User: The target is a transcriptional regulator Rv0078-like C-terminal domain-containing protein from Pseudomonadota, possibly just one domain.

Target: MEQIDSEMDERLEAISAAASDPWQGFAQRCRAYLEMAQEAEIRRIVLQDARAVLGQRQPAEEHCIDSLSRRLQALVEAGLITPAPSQALARLINGSLVDAALWIAAAEQPEQRLQQALQALELLLRGLQPPR

Starting minibinder: SEVQALKRLIADLRRLLRRMQRSGPDSPAAREVRRYIKRALTRAIRKLEALAPDDEESRIIIRVAEEVLDQ

Co-folded model of the target and the binder:
Amino acid sequence: MEQIDSEMDERLEAISAAASDPWQGFAQRCRAYLEMAQEAEIRRIVLQDARAVLGQRQPAEEHCIDSLSRRLQALVEAGLITPAPSQALARLINGSLVDAALWIAAAEQPEQRLQQALQALELLLRGLQPPR
Amino acid sequence: SEVQALKRLIADLRRLLRRMQRSGPDSPAAREVRRYIKRALTRAIRKLEALAPDDEESRIIIRVAEEVLDQ
């Protein structure tokens, strides 16, 4: 039963709707990615074993980037981030998240690096918002 | 060996993907991670096909893994 996926979707939808702020929803998804990279089984298999066996570049990153690009374009159209080429921006954001996840995974104490990465991520994401 | 490492990776990625499909959250972040896992699995399958095309164990591993990718 995939009831858990449904309930998480409803909670994420509620966060986005309650904020009336797709920007906060987007920022939350970026944070969730880093937090999931801290999960031991996902970290071991995806960020360590797969990288060692398949190489540094993740396969099919273009497909994930397309989805991110569409979300970024929607944020630009809503005036929530400064206009920018959505594909290029998606590549920069995705690359930063992937590298940060690898950096977190390499530590003996990944929680400490996670907190540092979340602080740095907040600074970078604020830079996307339009000037007041 | 590289072939054995690929076989272990494929098995691990398949098991992880099934766990997440059956009982993982369906958040946007979880969907991105599942998508990434599927792509890593596909690449691992193609590498194993190239390195060991005549290996019967490899053919079985690939067939079982491809069933998960179609879901």

Reply: All structures and binding effects here are a prediction model's presumably reasonable guesses, not measurements.

User: The first trial makes binder mutations S27→T and A44→M. Loop residue S27 has no stable contact, and A44 in helix 2 grazes target L54. What happens?

Reply: It ranks far worse than the start, with no reliable placement on the target. Methionine may crowd the interface, though neither mutation is tested alone.

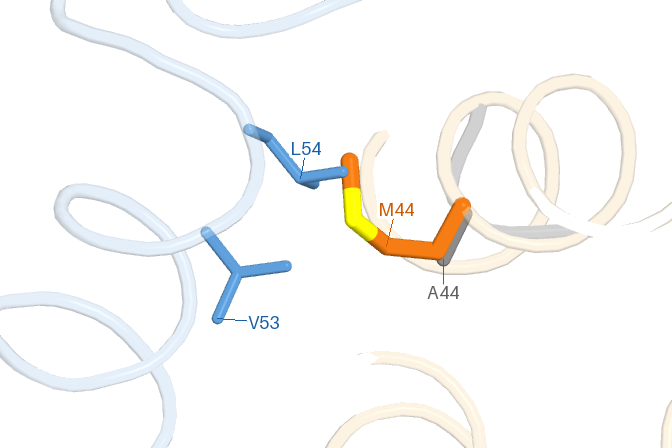
A44→M overlaid on the earlier pose near target V53 and L54, with the old side chain gray, the new orange and target residues blue. In every panel, a dashed line is a polar contact in that particular model; the discussion ignores those that don't recur across predictions.

User: What about R31→Q and V33→A in helix 2? Only V33 has a steady partner, target M36.

Reply: This ranks better and becomes the running best. The binder shifts, and its A33 meets target M36 and I42, while Q31 stays free. A smaller side chain may let the helix settle closer.

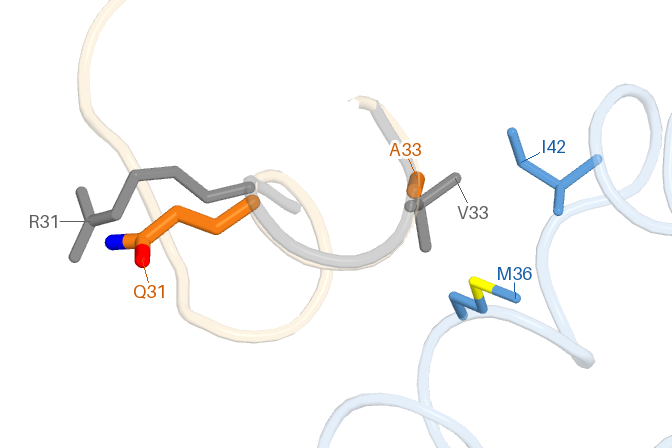
V33→A and R31→Q near target M36 and I42, with the old binder overlaid on the new pose.

User: Next come E32→V and R35→A in helix 2. E32 pairs with target R29 and touches A32, Y33 and M36; binder R35 also lies against R29.

Reply: The pair outperforms the running best in silico and is kept. V32 retains target A32, Y33 and M36, A35 meets target R11, and the helix gains target I4, M8 and I15. Valine plausibly suits this nonpolar patch, and removing arginine may ease repulsion.

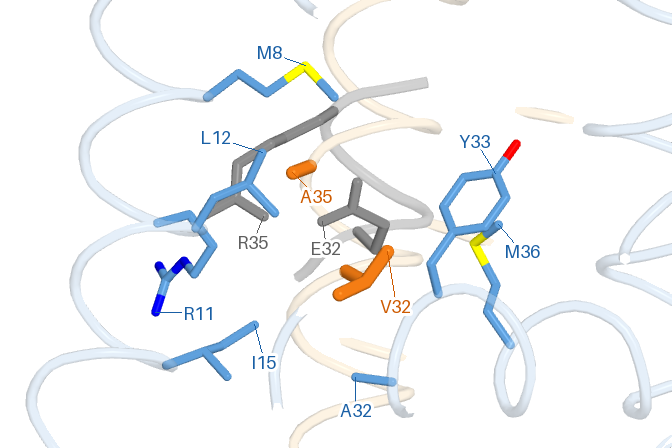
E32→V and R35→A with target R11, A32, Y33 and M36.

User: And D12→A, R15→E, Q31→A and R46→K? D12 and R15 in helix 1 form salt bridges with target R44 and E41, R46 pairs with target E2, and Q31 now touches target I15.

Reply: They score far below the running best, without a dependable pose. Losing the R44 bridge and placing an acid beside target E41 are plausible causes.

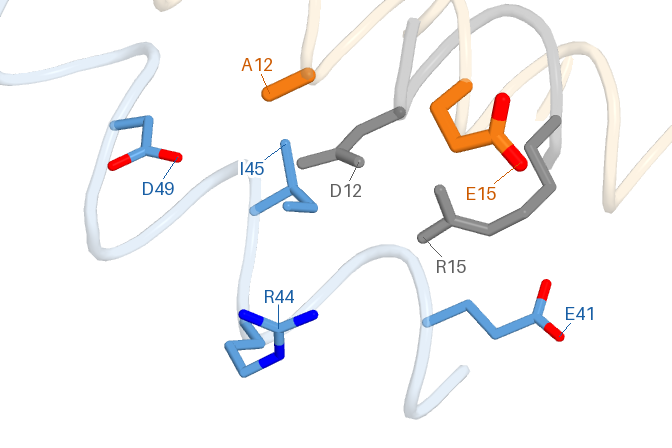
D12→A and R15→E with target E41, R44, I45 and D49.

User: How about P28→D, K38→R, A40→N and R59→Q? P28 touches target Q28, K38 grazes target I4, A40 grazes target A50 and L54, and R59 in helix 3 has no steady partner.

Reply: The set is predicted to be advantageous and is carried forward. D28 hydrogen-bonds to target Q28 and touches I15, R38 forms a salt bridge with target E7, and N40 rests against target A50 and L54. Q59 stays free. Any of the new contacts could contribute.

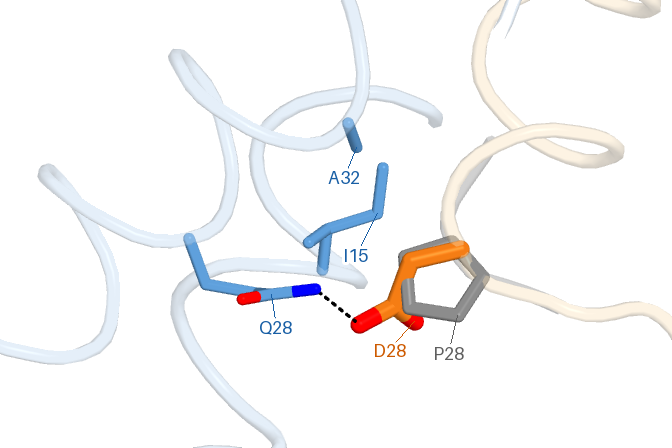
P28→D with target I15, Q28 and A32.

User: What do Y36→M and T42→R do? In helix 2, Y36 lies against target M8 and Y33, and T42 against target I4.

Reply: They rank worse. The methionine reaches target M8, M36 and V46 but not Y33, while R42 trades target I4 for a salt bridge with E7. The lost aromatic packing may outweigh that bridge.

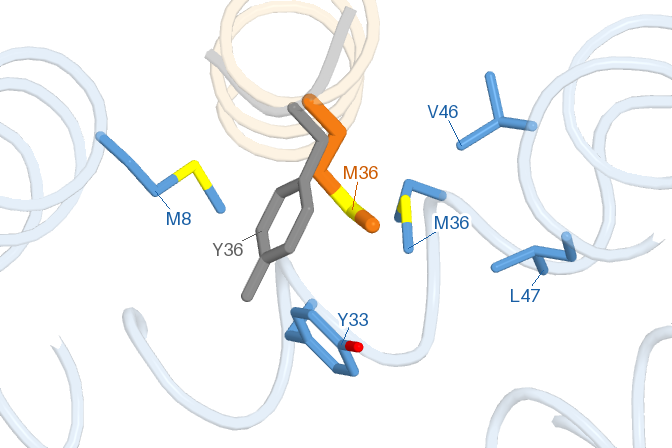
Y36→M with target M8, Y33, M36 and V46.

User: Consider R19→K, A33→I, R34→D and N40→V. R19 in helix 1 pairs with target E39 and E41. A33 touches target M36 and I42, R34 target R11, and N40 target A50 and L54.

Reply: This is predicted to be very damaging. K19 keeps only target E41, I33 only target M36, D34 disengages and V40 makes only glancing contact. Isoleucine may undo the close fit alanine allows, but the causes cannot be separated.

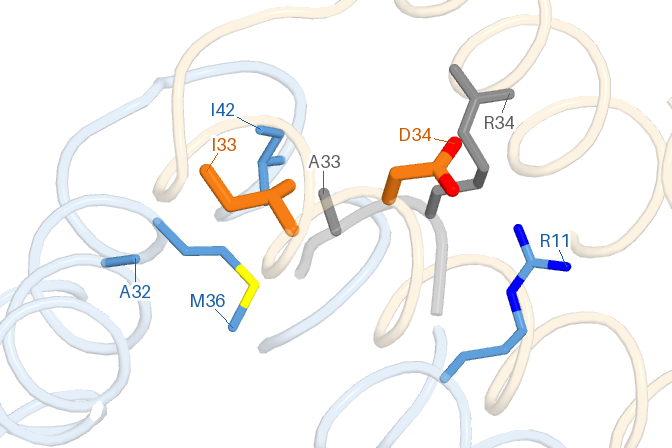
A33→I and R34→D with target R11, M36 and I42.

User: And L13→I with D28→N? L13 in helix 1 sits on target I45; D28 touches target I15 and hydrogen-bonds to Q28.

Reply: The variant underperforms badly in silico. I13 hardly reaches target I45, and N28 keeps target I15 but loses Q28. Isoleucine branches nearer the backbone, which may spoil leucine's fit.

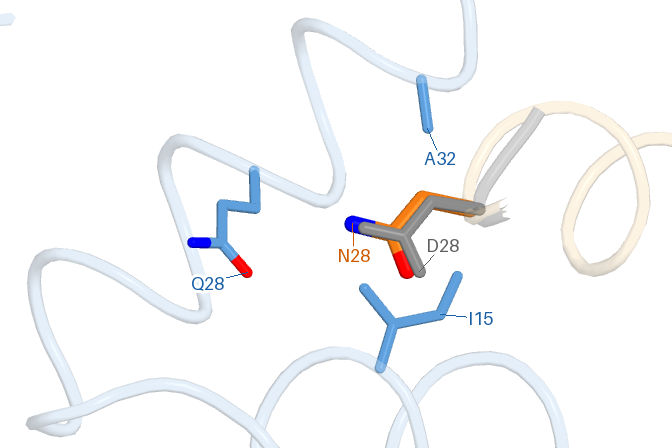
D28→N with target I15, Q28 and A32.

User: What of L13→M, A29→M, R39→L and A44→W? L13 touches target I45, A29 target E35, and A44, lightly, target L54. R39 pairs with target D5, lies along I4 and M8, and hydrogen-bonds to the target's A60 backbone.

Reply: They rank far worse, and the binder shifts. M13 keeps its partner, and M29 and W44 gain contacts, but L39 retains only target A60. Lost polar anchoring and added bulk could both matter.

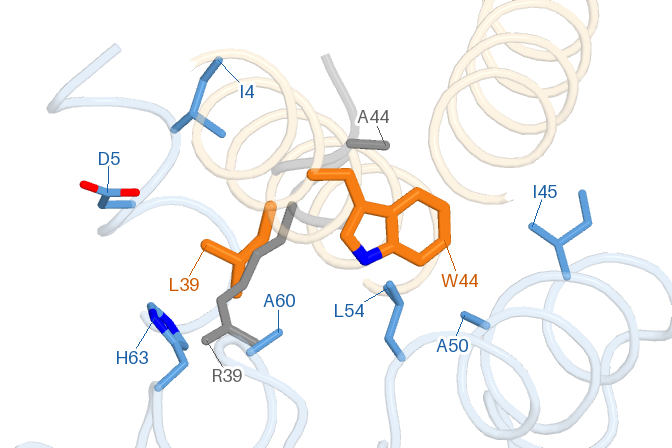
R39→L and A44→W with target D5, I45, L54 and A60.

User: Then R38→M and N40→V? R38 pairs with target E7, close to R11, and N40 rests on target A50 and L54.

Reply: These score far below the running best. Both new side chains merely brush the target, and the bridges to target E7 and E2 disappear. Extra hydrophobicity apparently cannot replace charge pairing and fit.

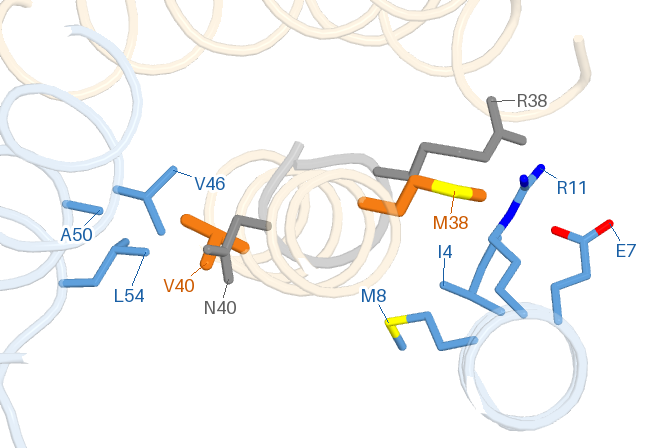
R38→M and N40→V with target E7, R11, A50 and L54.

User: How do D28→A and R43→E fare? D28 contacts target I15 and Q28, and R43 in helix 2 touches target L54.

Reply: They are predicted to be tolerated, ranking about level, so the running best stays. E43 still touches target L54, and A28 touches target Q28 without a hydrogen bond. That bond seems dispensable, which casts suspicion on L13→I in the earlier pair.

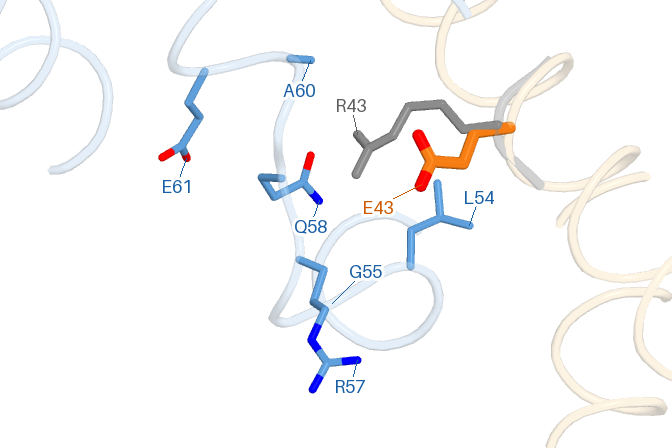
R43→E with target L54, G55 and R57.

User: What about D28→E and Y36→R? D28 meets target I15 and Q28, and Y36 target M8 and Y33.

Reply: The result ranks far worse, and no convincing pose emerges. Putting a charge into tyrosine's largely nonpolar site is a likely cause.

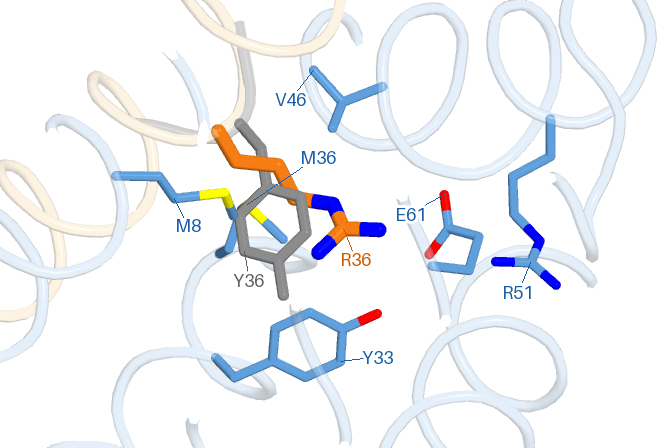
Y36→R overlaid on the earlier pose near target M8, Y33, M36 and V46.

User: And A29→W with V32→F? A29 touches target E35, while V32 sits among target L12, A32, Y33 and M36.

Reply: This is predicted to be strongly damaging. W29 spreads across the surface as far as target I42, but F32 leaves target Y33 and M36 for I15 and R29. The rings may be too large for the helix to seat well.

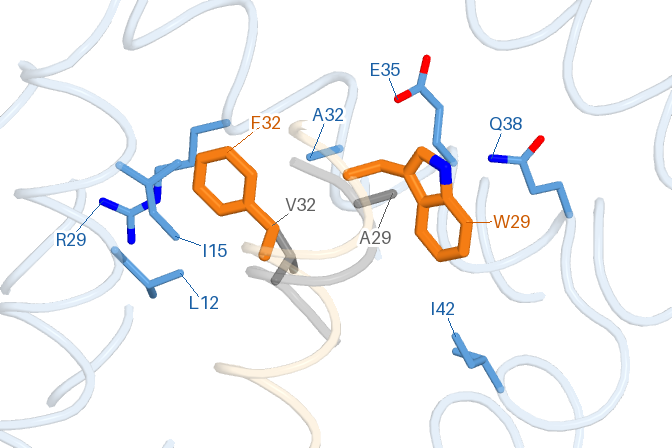
V32→F and A29→W with target L12, I15, R29, E35 and I42.

User: Next are L9→R and A29→T. L9 in helix 1 lies among target D49, A50, V53 and L54, and A29 meets target E35.

Reply: They score far below the running best, leaving the placement uncertain. Arginine probably suits leucine's mostly hydrophobic patch poorly, despite the nearby acid.

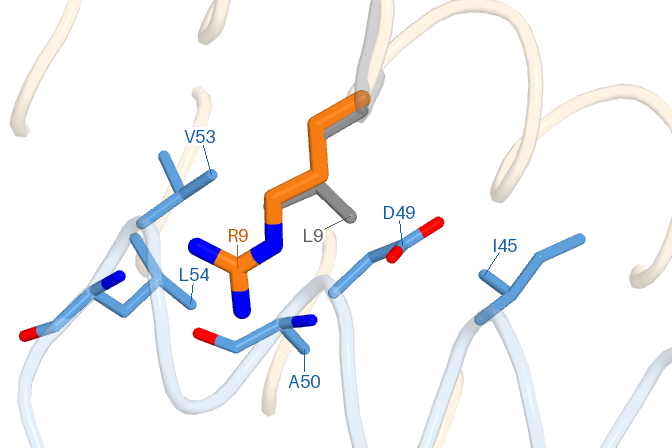
L9→R overlaid on the earlier pose near target D49, A50, V53 and L54.

User: What if Y36→M comes with T42→Y? Y36 touches target M8 and Y33, and T42 target I4.

Reply: It underperforms in silico. Y42 reaches target M1 and I4, while the methionine again loses target Y33. The repeat points toward tyrosine's value at binder position 36, although position 42 changes both times.

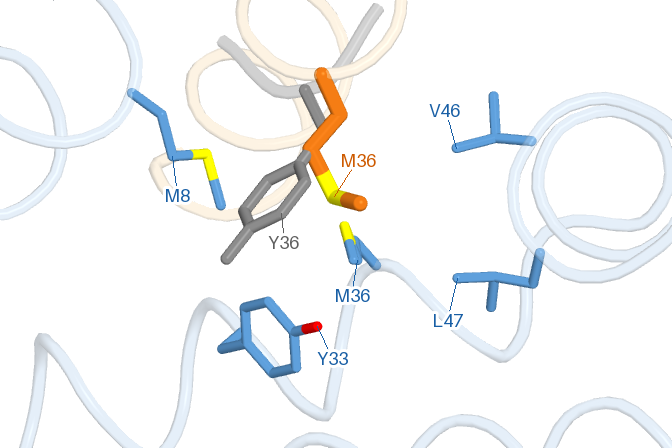
Y36→M with target M8, Y33, M36 and V46.

User: How about R19→K, V32→L, Y36→V and R38→W? R19 pairs with target E39 and E41, and R38 with target E7. V32 and Y36 share the patch around target Y33.

Reply: The combination ranks worse. K19 loses target E39, L32 trades target L12 and M36 for I15, V36 touches only target M36, and W38 rests on target I4 and R11. Lost salt bridges and altered packing may share the blame.

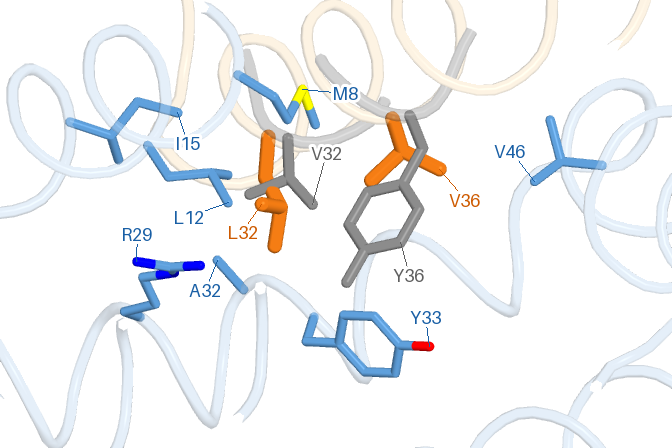
V32→L and Y36→V with target M8, L12, I15 and Y33.

User: And D12→M with Y36→L? D12 pairs with target R44 and touches I45, close to D49; Y36 meets target M8 and Y33.

Reply: They are predicted to be very damaging, with no trustworthy pose. Both variants lacking D12 behave this way, suggesting its salt bridge matters, though neither isolates it.

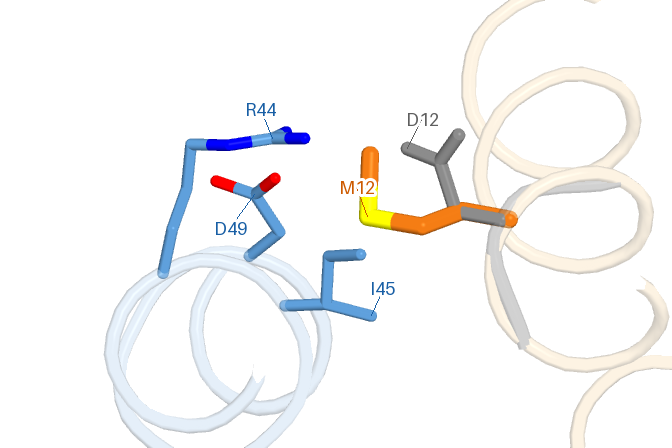
D12→M overlaid on the earlier pose near target R44, I45 and D49.

User: Which design is best overall?

Reply: The one carrying P28→D, R31→Q, E32→V, V33→A, R35→A, K38→R, A40→N and R59→Q. It ranks far better than the start, with a confidently predicted interface.

Its sequence: SEVQALKRLIADLRRLLRRMQRSGPDSDAAQVARAYIRRNLTRAIRKLEALAPDDEESQIIIRVAEEVLDQ

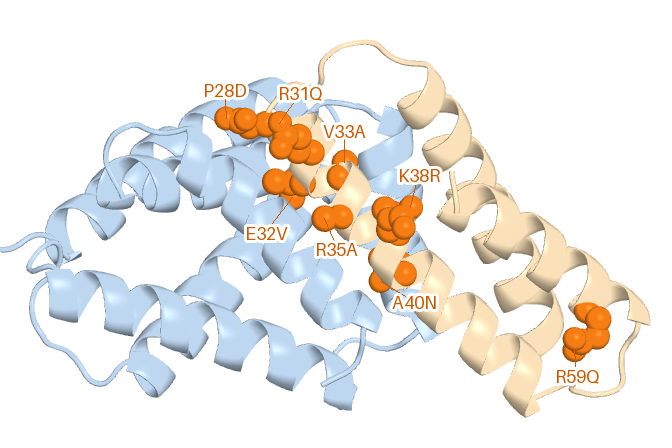
The final complex, with the target pale blue, the binder pale orange and side chains differing from the start as orange spheres.

User: What does this target want from a binder?

Reply: The predictions favor a nonpolar center edged by salt bridges, though each residue's role is inferred from grouped mutations. On helix 1, they favor leucines at 9 and 13 against target V53, L54 and I45, an acid at 12 facing target R44, and arginines at 15 and 19 facing target E41 and E39.

On helix 2, they favor compact side chains at 29, 32, 33 and 35, tyrosine at 36 against target M8 and Y33, and asparagine over valine at 40. Arginines at 38, 39 and 46 complement target E7, D5 and E2. Binder positions 28 and 43 appear more forgiving.

They disfavor positive charge at binder positions 9 and 36, added bulk at 29, 32, 33 and 44, and trading salt bridges for hydrophobic side chains.